# Designing a helical minibinder for an Acinetobacter IclR-type helix-turn-helix protein

The site on this target poses a problem of mixed chemistry. Exposed aromatic rings, which favor cover from water, lie among lysines and arginines, which need water or a polar partner. A binder has to accommodate both across a surface made of helices, strands and loops. The target is an HTH iclR-type domain-containing protein from Acinetobacter, and the sequence used may be a single domain of it.

Target sequence: MNPNQKSVSNQVLAVGRTIGVLKFAVNETKPFQVSDVAKSVNDVNSFTVLRYIKTLIELGYIEKTTCFKYQATSLAKELINVSH

Starting binder sequence: SRAAQLARARRIAEAITRKMEKLADIGIAIADKMDALLDAISKKIDASDGKQRRAFQKEYAKVKAYYNKQLNPVQKKLDKLSAKYDENERRNQ

Co-folded model of the target and the binder:
């Protein structure tokens, strides 16, 4: 193994998981909980999923509805569907 | 009065929400530490073979188990507070 090889796979995993959360949120018709997402995003701790949700809230793609319930924003739905 | 009842219910919901946010932040901080260590060990696993690789895989499992022991009680407390939040909402509909 080349010792100078960067851990690109770990960075790719974090990006892929965040995109997975976003896709899950856009496909949901009702507000969802962290546990709903954690079942869909393999091998990820619920608190790590919550980290990704908070990031997507900061970016404007997810919003809180009630205590620890979430949904995709119109911005997120537009992002996923714009290429069509 | 109905207005006073709704105001009390709102205060209770806000207090539960604040407690849940603090617990969530604690859980996220613990998970961040775990993920950073697991990422570092994963690089060592990828760069190794044979006996050394198996030793790193064992270390990976130990770190994951150690942090899950800390995360499980945080999750249990969150689940309890979530149930209390839902009960308060139901009572005041």
């Amino acid at each position: 193994m080349n010792p100078n090889q960067k851990s690109v796979s770990n960075q790719v995993l974090a990006v892929g998981r965040t995109i997975g959360v976003l896709k899950f949120a856009v496909n949901e018709t009702k507000p969802f909980q962290v546990s709903d997402v954690a079942k869909s995003v393999n091998d990820v701790n619920s608190f790590t999923v919550l980290r990704y949700i908070k990031t997507l809230i900061e970016l404007g793609y997810i919003e809180k509805t009630t205590c620890f319930k979430y949904q995709a924003t119109s911005l997120a739905k537009e992002l996923i569907n714009v290429s069509h | 009065s109905r207005a006073a009842q709704l105001a009390r219910a709102r205060r209770i919901a806000e207090a539960i929400t604040r407690k849940m946010e603090k617990l969530a932040d604690i859980g996220i901080a613990i998970a961040d530490k775990m993920d950073a260590l697991l990422d570092a060990i994963s690089k060592k696993i990828d760069a190794s073979d044979g006996k050394q690789r198996r030793a790193f895989q064992k270390e990976y499992a130990k770190v994951k188990a150690y942090y899950n022991k800390q995360l499980n009680p945080v999750q249990k407390k969150l689940d309890k507070l979530s149930a209390k939040y839902d009960e308060n909402e139901r009572r005041n509909q």

All structures and outcomes here come from computation, with no experimental measurement behind them.

The binder meets the target with two helices. Its first helix runs from the target's loop at C67 and F68, past the helix bearing F47 and R51, to N10. Its second helix mainly covers target F47. Each round applies one or more swaps to the baseline, the best design so far. Swaps always name binder residues.

## The target's F47 helix and the area around K64

Round 1 makes A31L, in the binder's first helix, where the alanine rests against target F47. The swap is predicted to diminish binding. The leucine keeps F47 and also reaches target T48 and R51. Nearby, binder D35 trades its hydrogen bond with T48 for a salt bridge with R51, and binder Q75 gains a hydrogen bond to target S46. The extra contacts bring no benefit, probably because the larger side chain disturbs a close fit between the helices.

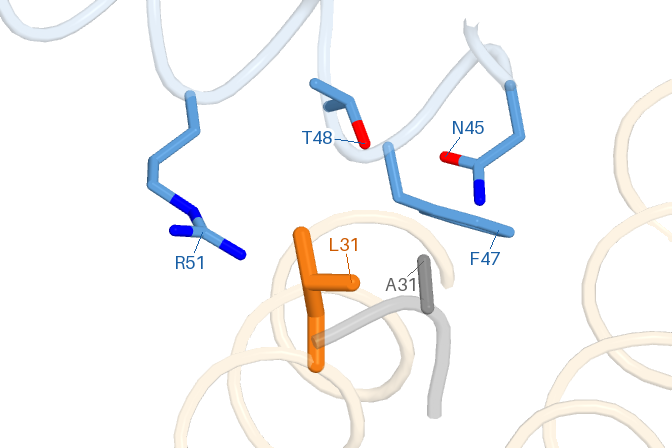
Binder swap A31L beside target N45, F47, T48 and R51, with the old side chain in gray, the new one in orange and target residues in blue. Throughout, dashed lines are the polar contacts of just the one model drawn; a bond that most other predictions lack is treated as absent in the text.

Round 2 combines E21K+L23A in the first helix. Binder E21 forms a salt bridge with target K64 and lies against F68, while binder L23 only grazes target F47. The pair comes out far behind in the prediction. The new lysine has no salt bridge and merely brushes F68, and the alanine remains marginal to F47. Binder I28 loses F47, while the D35 and Q75 bonds gained in round 1 reappear. Placing a positive charge near K64 is the likely problem, although L23A may contribute.

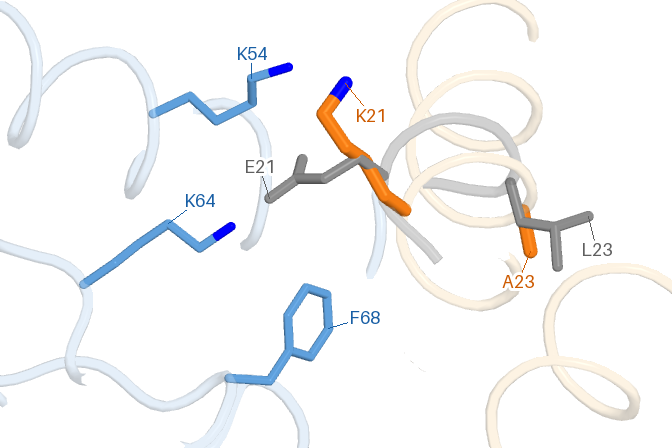
Binder swaps E21K+L23A, shown with target K54, K64 and F68.

Round 3 tests E21R+A47R. It again replaces the glutamate paired with target K64, along with binder A47, a first-helix residue with no lasting target contact. The modelled interface deteriorates sharply. The arginine at 21 loses the salt bridge and hardly meets target F68, and the one at 47 finds no stable partner. Neither swap is isolated, but the resemblance to round 2 suggests that a basic residue at 21 is repelled by the target's lysines.

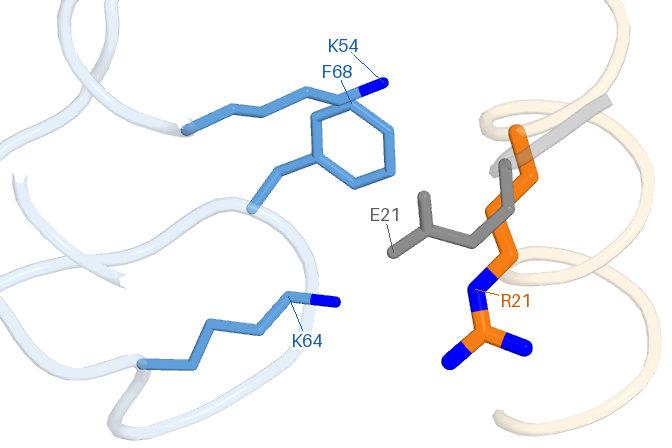
Binder swap E21R near target K54, K64 and F68.

Round 4 introduces I28W in the middle of the first helix, where the isoleucine nestles against target F47, L50 and K54. This design scores far below the baseline. The model cannot place the complex reliably, so there are no new contacts to interpret. A rigid indole ring may simply be too large for the space that isoleucine fills.

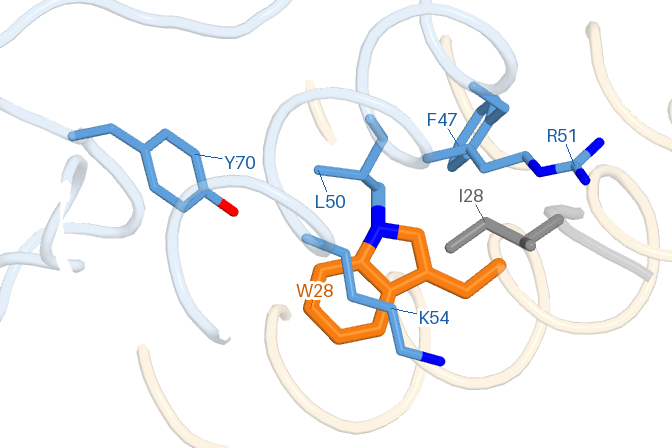
Binder swap I28W with target F47, L50, R51, K54 and Y70.

Round 5 pairs E21D+V74A, shortening both the acid that meets target K64 and a second-helix valine that touches target F47. Predicted binding is essentially unchanged. The aspartate keeps the K64 salt bridge but gives up F68, and the alanine still reaches F47. Binder Q75 leaves F47 and hydrogen-bonds to target S46, binder S82 bonds to target Q33, and binder I28 loses target K54. Together with rounds 2 and 3, this suggests that charge matters more than length at position 21.

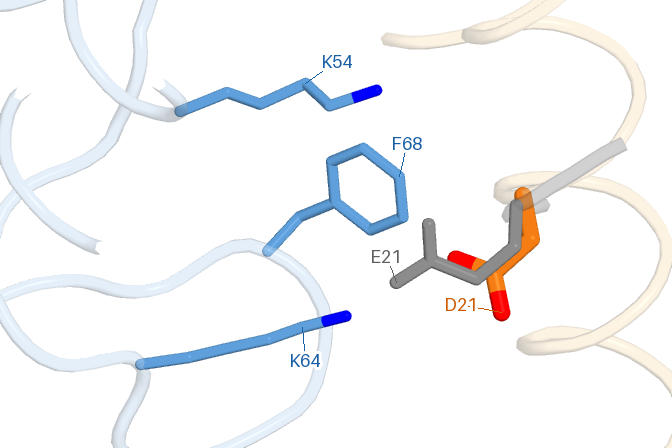
Binder swap E21D beside target K54, K64 and F68.

## The binder's first helix and the target's C67–F68 loop

Round 6 makes A47I alone, at the binder alanine that has no consistent contact with the target. The design scores level with the baseline. The isoleucine also stays out of the interface, which probably explains the lack of effect. That tolerance fits position 21 being the main trouble in round 3, though isoleucine does not test the effect of arginine's charge. The starting design remains the baseline.

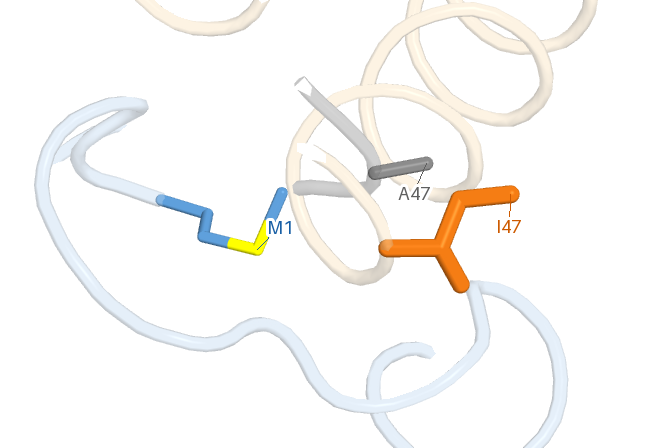
Binder swap A47I, shown with target M1.

Round 7 applies T17D to a first-helix threonine that lies against target C67. The swap is predicted to boost binding. The aspartate preserves the C67 contact and adds a salt bridge with target K64. It sits one helical turn from binder E21, so the likely gain comes from presenting more negative charge to the same lysine. T17D is carried into the baseline.

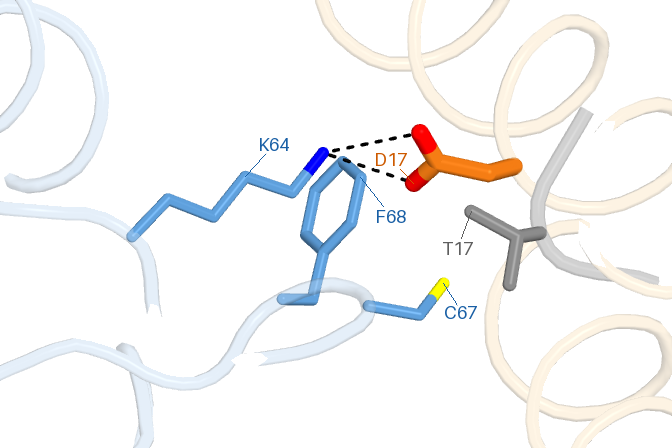
Binder swap T17D with target K64, C67 and F68.

Round 8 makes M20E, replacing a first-helix methionine that covers target C67 and F68. The modelled interface improves. The glutamate still touches both residues, forms a salt bridge with target K64 and hydrogen-bonds to the backbone of F68. Coverage of F68 shifts from binder E21 and A24 to binder S82 and Y85 on the second helix. Glutamate seems to suit this spot because its methylene groups can lie along the loop while its carboxylate finds polar partners. M20E joins the baseline.

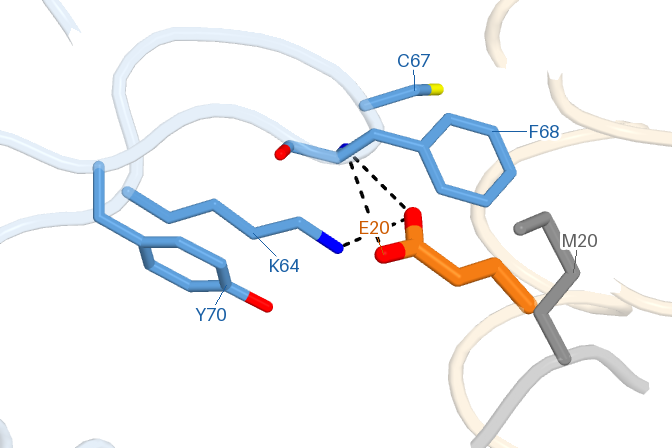
Binder swap M20E among target K64, C67, F68 and Y70.

Round 9 tries E20V+Y85V. Binder E20 holds the salt bridge and backbone bond just described, and both it and binder Y85 touch target C67 and F68. The result scores below the baseline. The valine at 20 retains only F68, while the valine at 85 still meets both loop residues. The lost polar bonds at 20 are the likeliest cause, in keeping with round 8, but the smaller side chain at 85 could also matter.

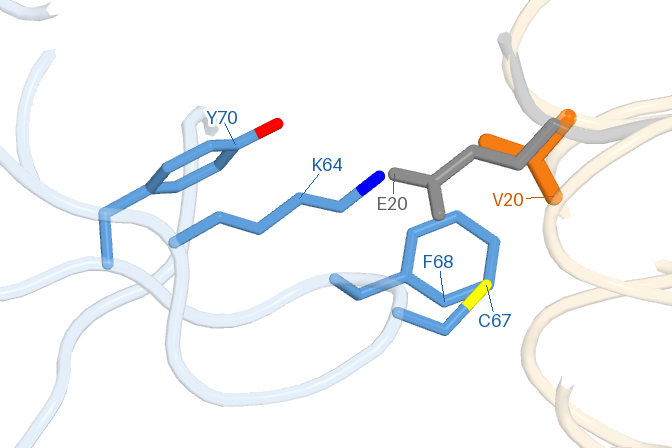
Binder swap E20V beside target K64, C67, F68 and Y70.

## The side chains around target F47

Round 10 places A31Y at the binder alanine facing target F47. Predicted binding is greatly diminished. The tyrosine touches target F47 and T48 and hydrogen-bonds to T48, while binder D35 loses its own bond to that threonine. Binder D39 gains a hydrogen bond to target N10. With leucine behind in the prediction and tyrosine far behind, position 31 appears to have little spare room, whatever new contacts a larger residue makes.

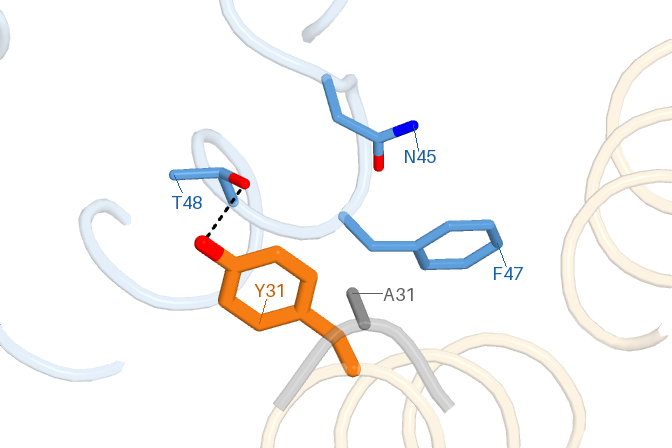
Binder swap A31Y with target N45, F47 and T48.

Round 11 combines L23I+Q75H. Binder L23 skims the edge of target F47 from the first helix, and binder Q75 rests on that ring from the second. The combination comes out behind in the prediction. The histidine still meets F47, while the isoleucine has no persistent target contact. These small differences do not explain the decline or assign it to either swap.

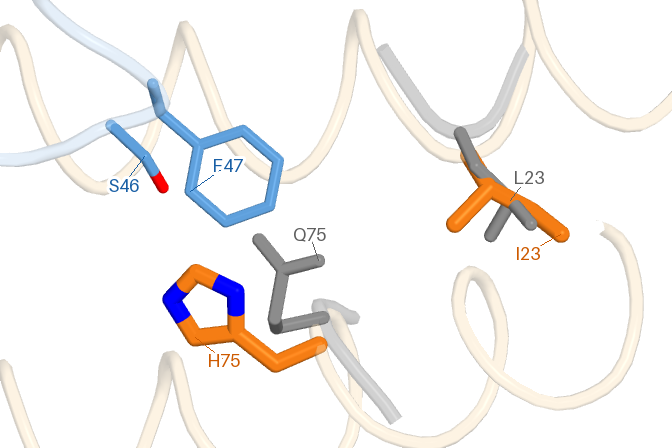
Binder swaps L23I+Q75H near target S46 and F47.

Round 12 makes L71Q, changing a second-helix leucine that helps cover target F47. The prediction hardly moves. The glutamine keeps that contact and adds a hydrogen bond to target N45, while binder Q75 slips off F47. The polar gain may offset a loss of nonpolar cover. The baseline keeps L71.

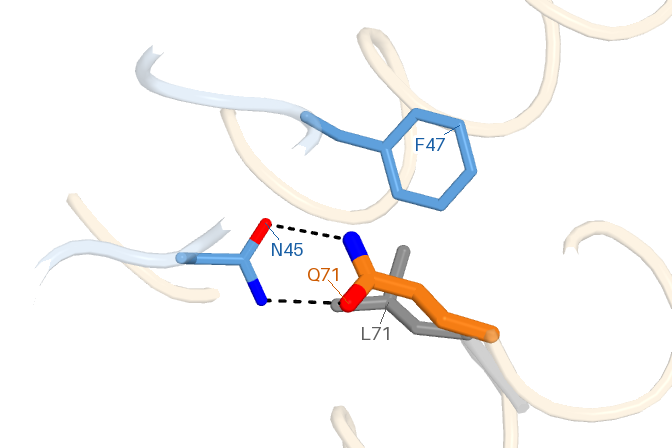
Binder swap L71Q beside target N45 and F47.

## From target R17 across to F68

Round 13 tests D35Q+K62R. Binder D35, on the first helix, hydrogen-bonds to target T48, and binder K62, on the second, has no regular target contact. This design comes out ahead in the prediction. The glutamine lies against target R17 and T48 without the old hydrogen bond, and the arginine at 62 stays clear of the interface. Binder D39 moves from target N10 to touch L13 and form a salt bridge with R17. The rearrangement around R17 is a plausible source of the gain, though the swaps are not tested separately. Both enter the baseline.

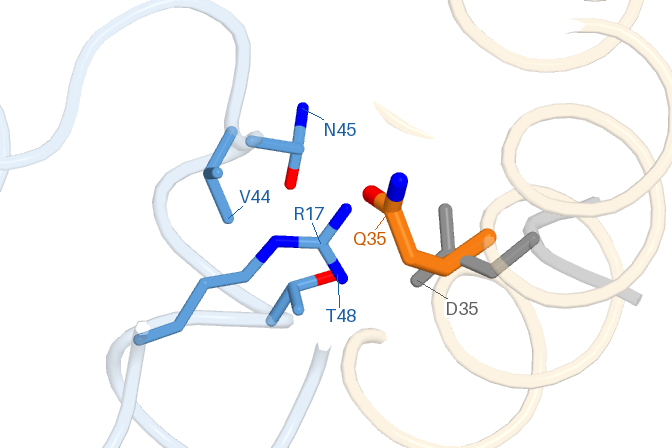
Binder swap D35Q with target R17, V44, N45 and T48.

Round 14 applies I28W to the updated baseline, where the isoleucine touches target L50, R51 and K54. The modelled interface deteriorates badly. The tryptophan keeps only R51. Binder D25 gains a salt bridge with target K54, but binder E20 loses its bond to the target F68 backbone and binder Q35 loses target R17. Losses on both sides of the swap suggest that the bulky ring displaces the helix, which would also fit round 4.

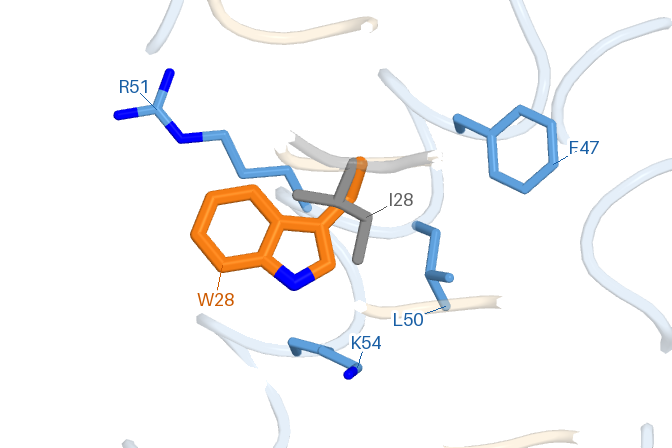
Binder swap I28W among target F47, L50, R51 and K54.

Round 15 pairs G27A+D39E in the first helix. Binder G27 is only just in reach of target F47, while binder D39 touches target L13 and pairs with R17. The swaps are predicted to diminish binding. The alanine now rests on F47, and the glutamate keeps the salt bridge but leaves L13. Binder D32 gains packing against target R51, yet binder I16, E20 and Q35 lose contact with target F68, C67 and R17, respectively. Either the added methyl group or the longer acid could be nudging the helix out of position.

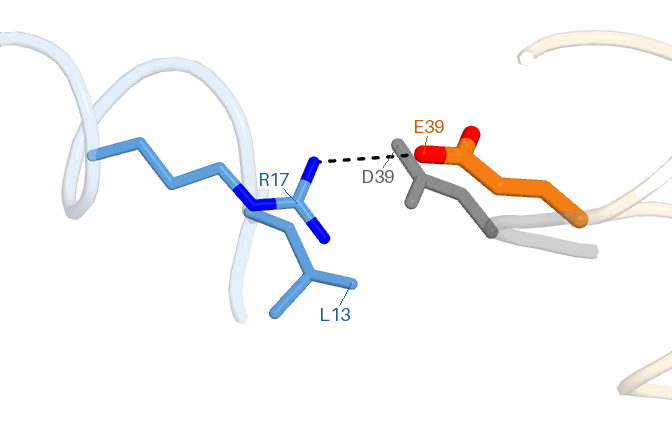
Binder swap D39E beside target L13 and R17.

Round 16 makes L78M at a second-helix leucine lying against target F47. The design scores about the same as the baseline. The methionine keeps F47 and extends to target F68, so either nonpolar side chain seems adequate here. The swap is not carried forward.

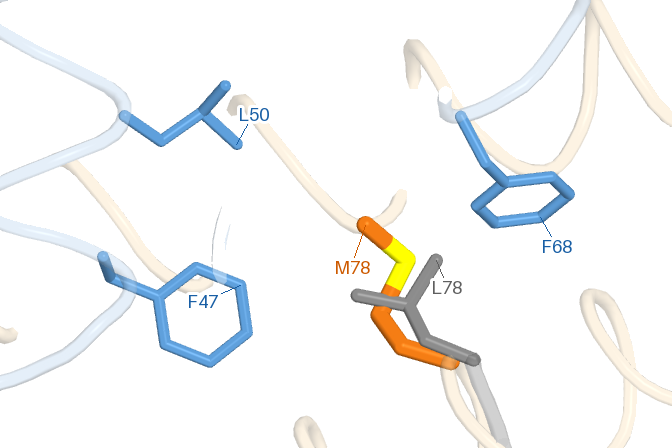
Binder swap L78M with target F47, L50 and F68.

## The resulting interface

The best design overall comes from round 13 and carries T17D+M20E+D35Q+K62R. It scores far above the starting design, and its interface is predicted with confidence.

Final binder sequence: SRAAQLARARRIAEAIDRKEEKLADIGIAIADKMQALLDAISKKIDASDGKQRRAFQKEYARVKAYYNKQLNPVQKKLDKLSAKYDENERRNQ

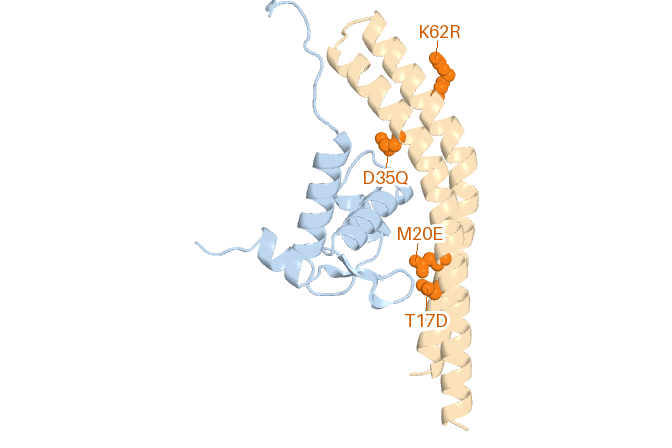
The whole final complex, with the target in pale blue, the binder in pale orange and side chains that differ from the start as orange spheres.

## What this target wants from a binder

The predictions favor acidic side chains facing target K64, at binder positions 17, 20 and 21. Aspartate at 17 and glutamate at 20 are each predicted to boost binding on their own, and the glutamate also bonds to the target F68 backbone. Position 21 appears to accept either acid, and in the final model E21 also pairs with target K54. Further along, binder D32 pairs with target R51, and binder Q35 and D39 engage target R17.

Around the target's aromatic rings, the predictions favor close cover without added bulk on the first helix. That means alanine at binder position 31 against target F47, and isoleucine at 28 against target L50, R51 and K54. Binder L71, V74, Q75 and L78 also surround F47, with some latitude at 71, 74 and 78. Binder I16, L81, S82 and Y85 help enclose target F68.

The main things the predictions disfavor are tryptophan at 28, leucine or tyrosine at 31 and, on the evidence of paired swaps, a positive charge at 21 or loss of the acid at 20. A new contact is most promising when the helices can make it while keeping their fit along the rest of the site.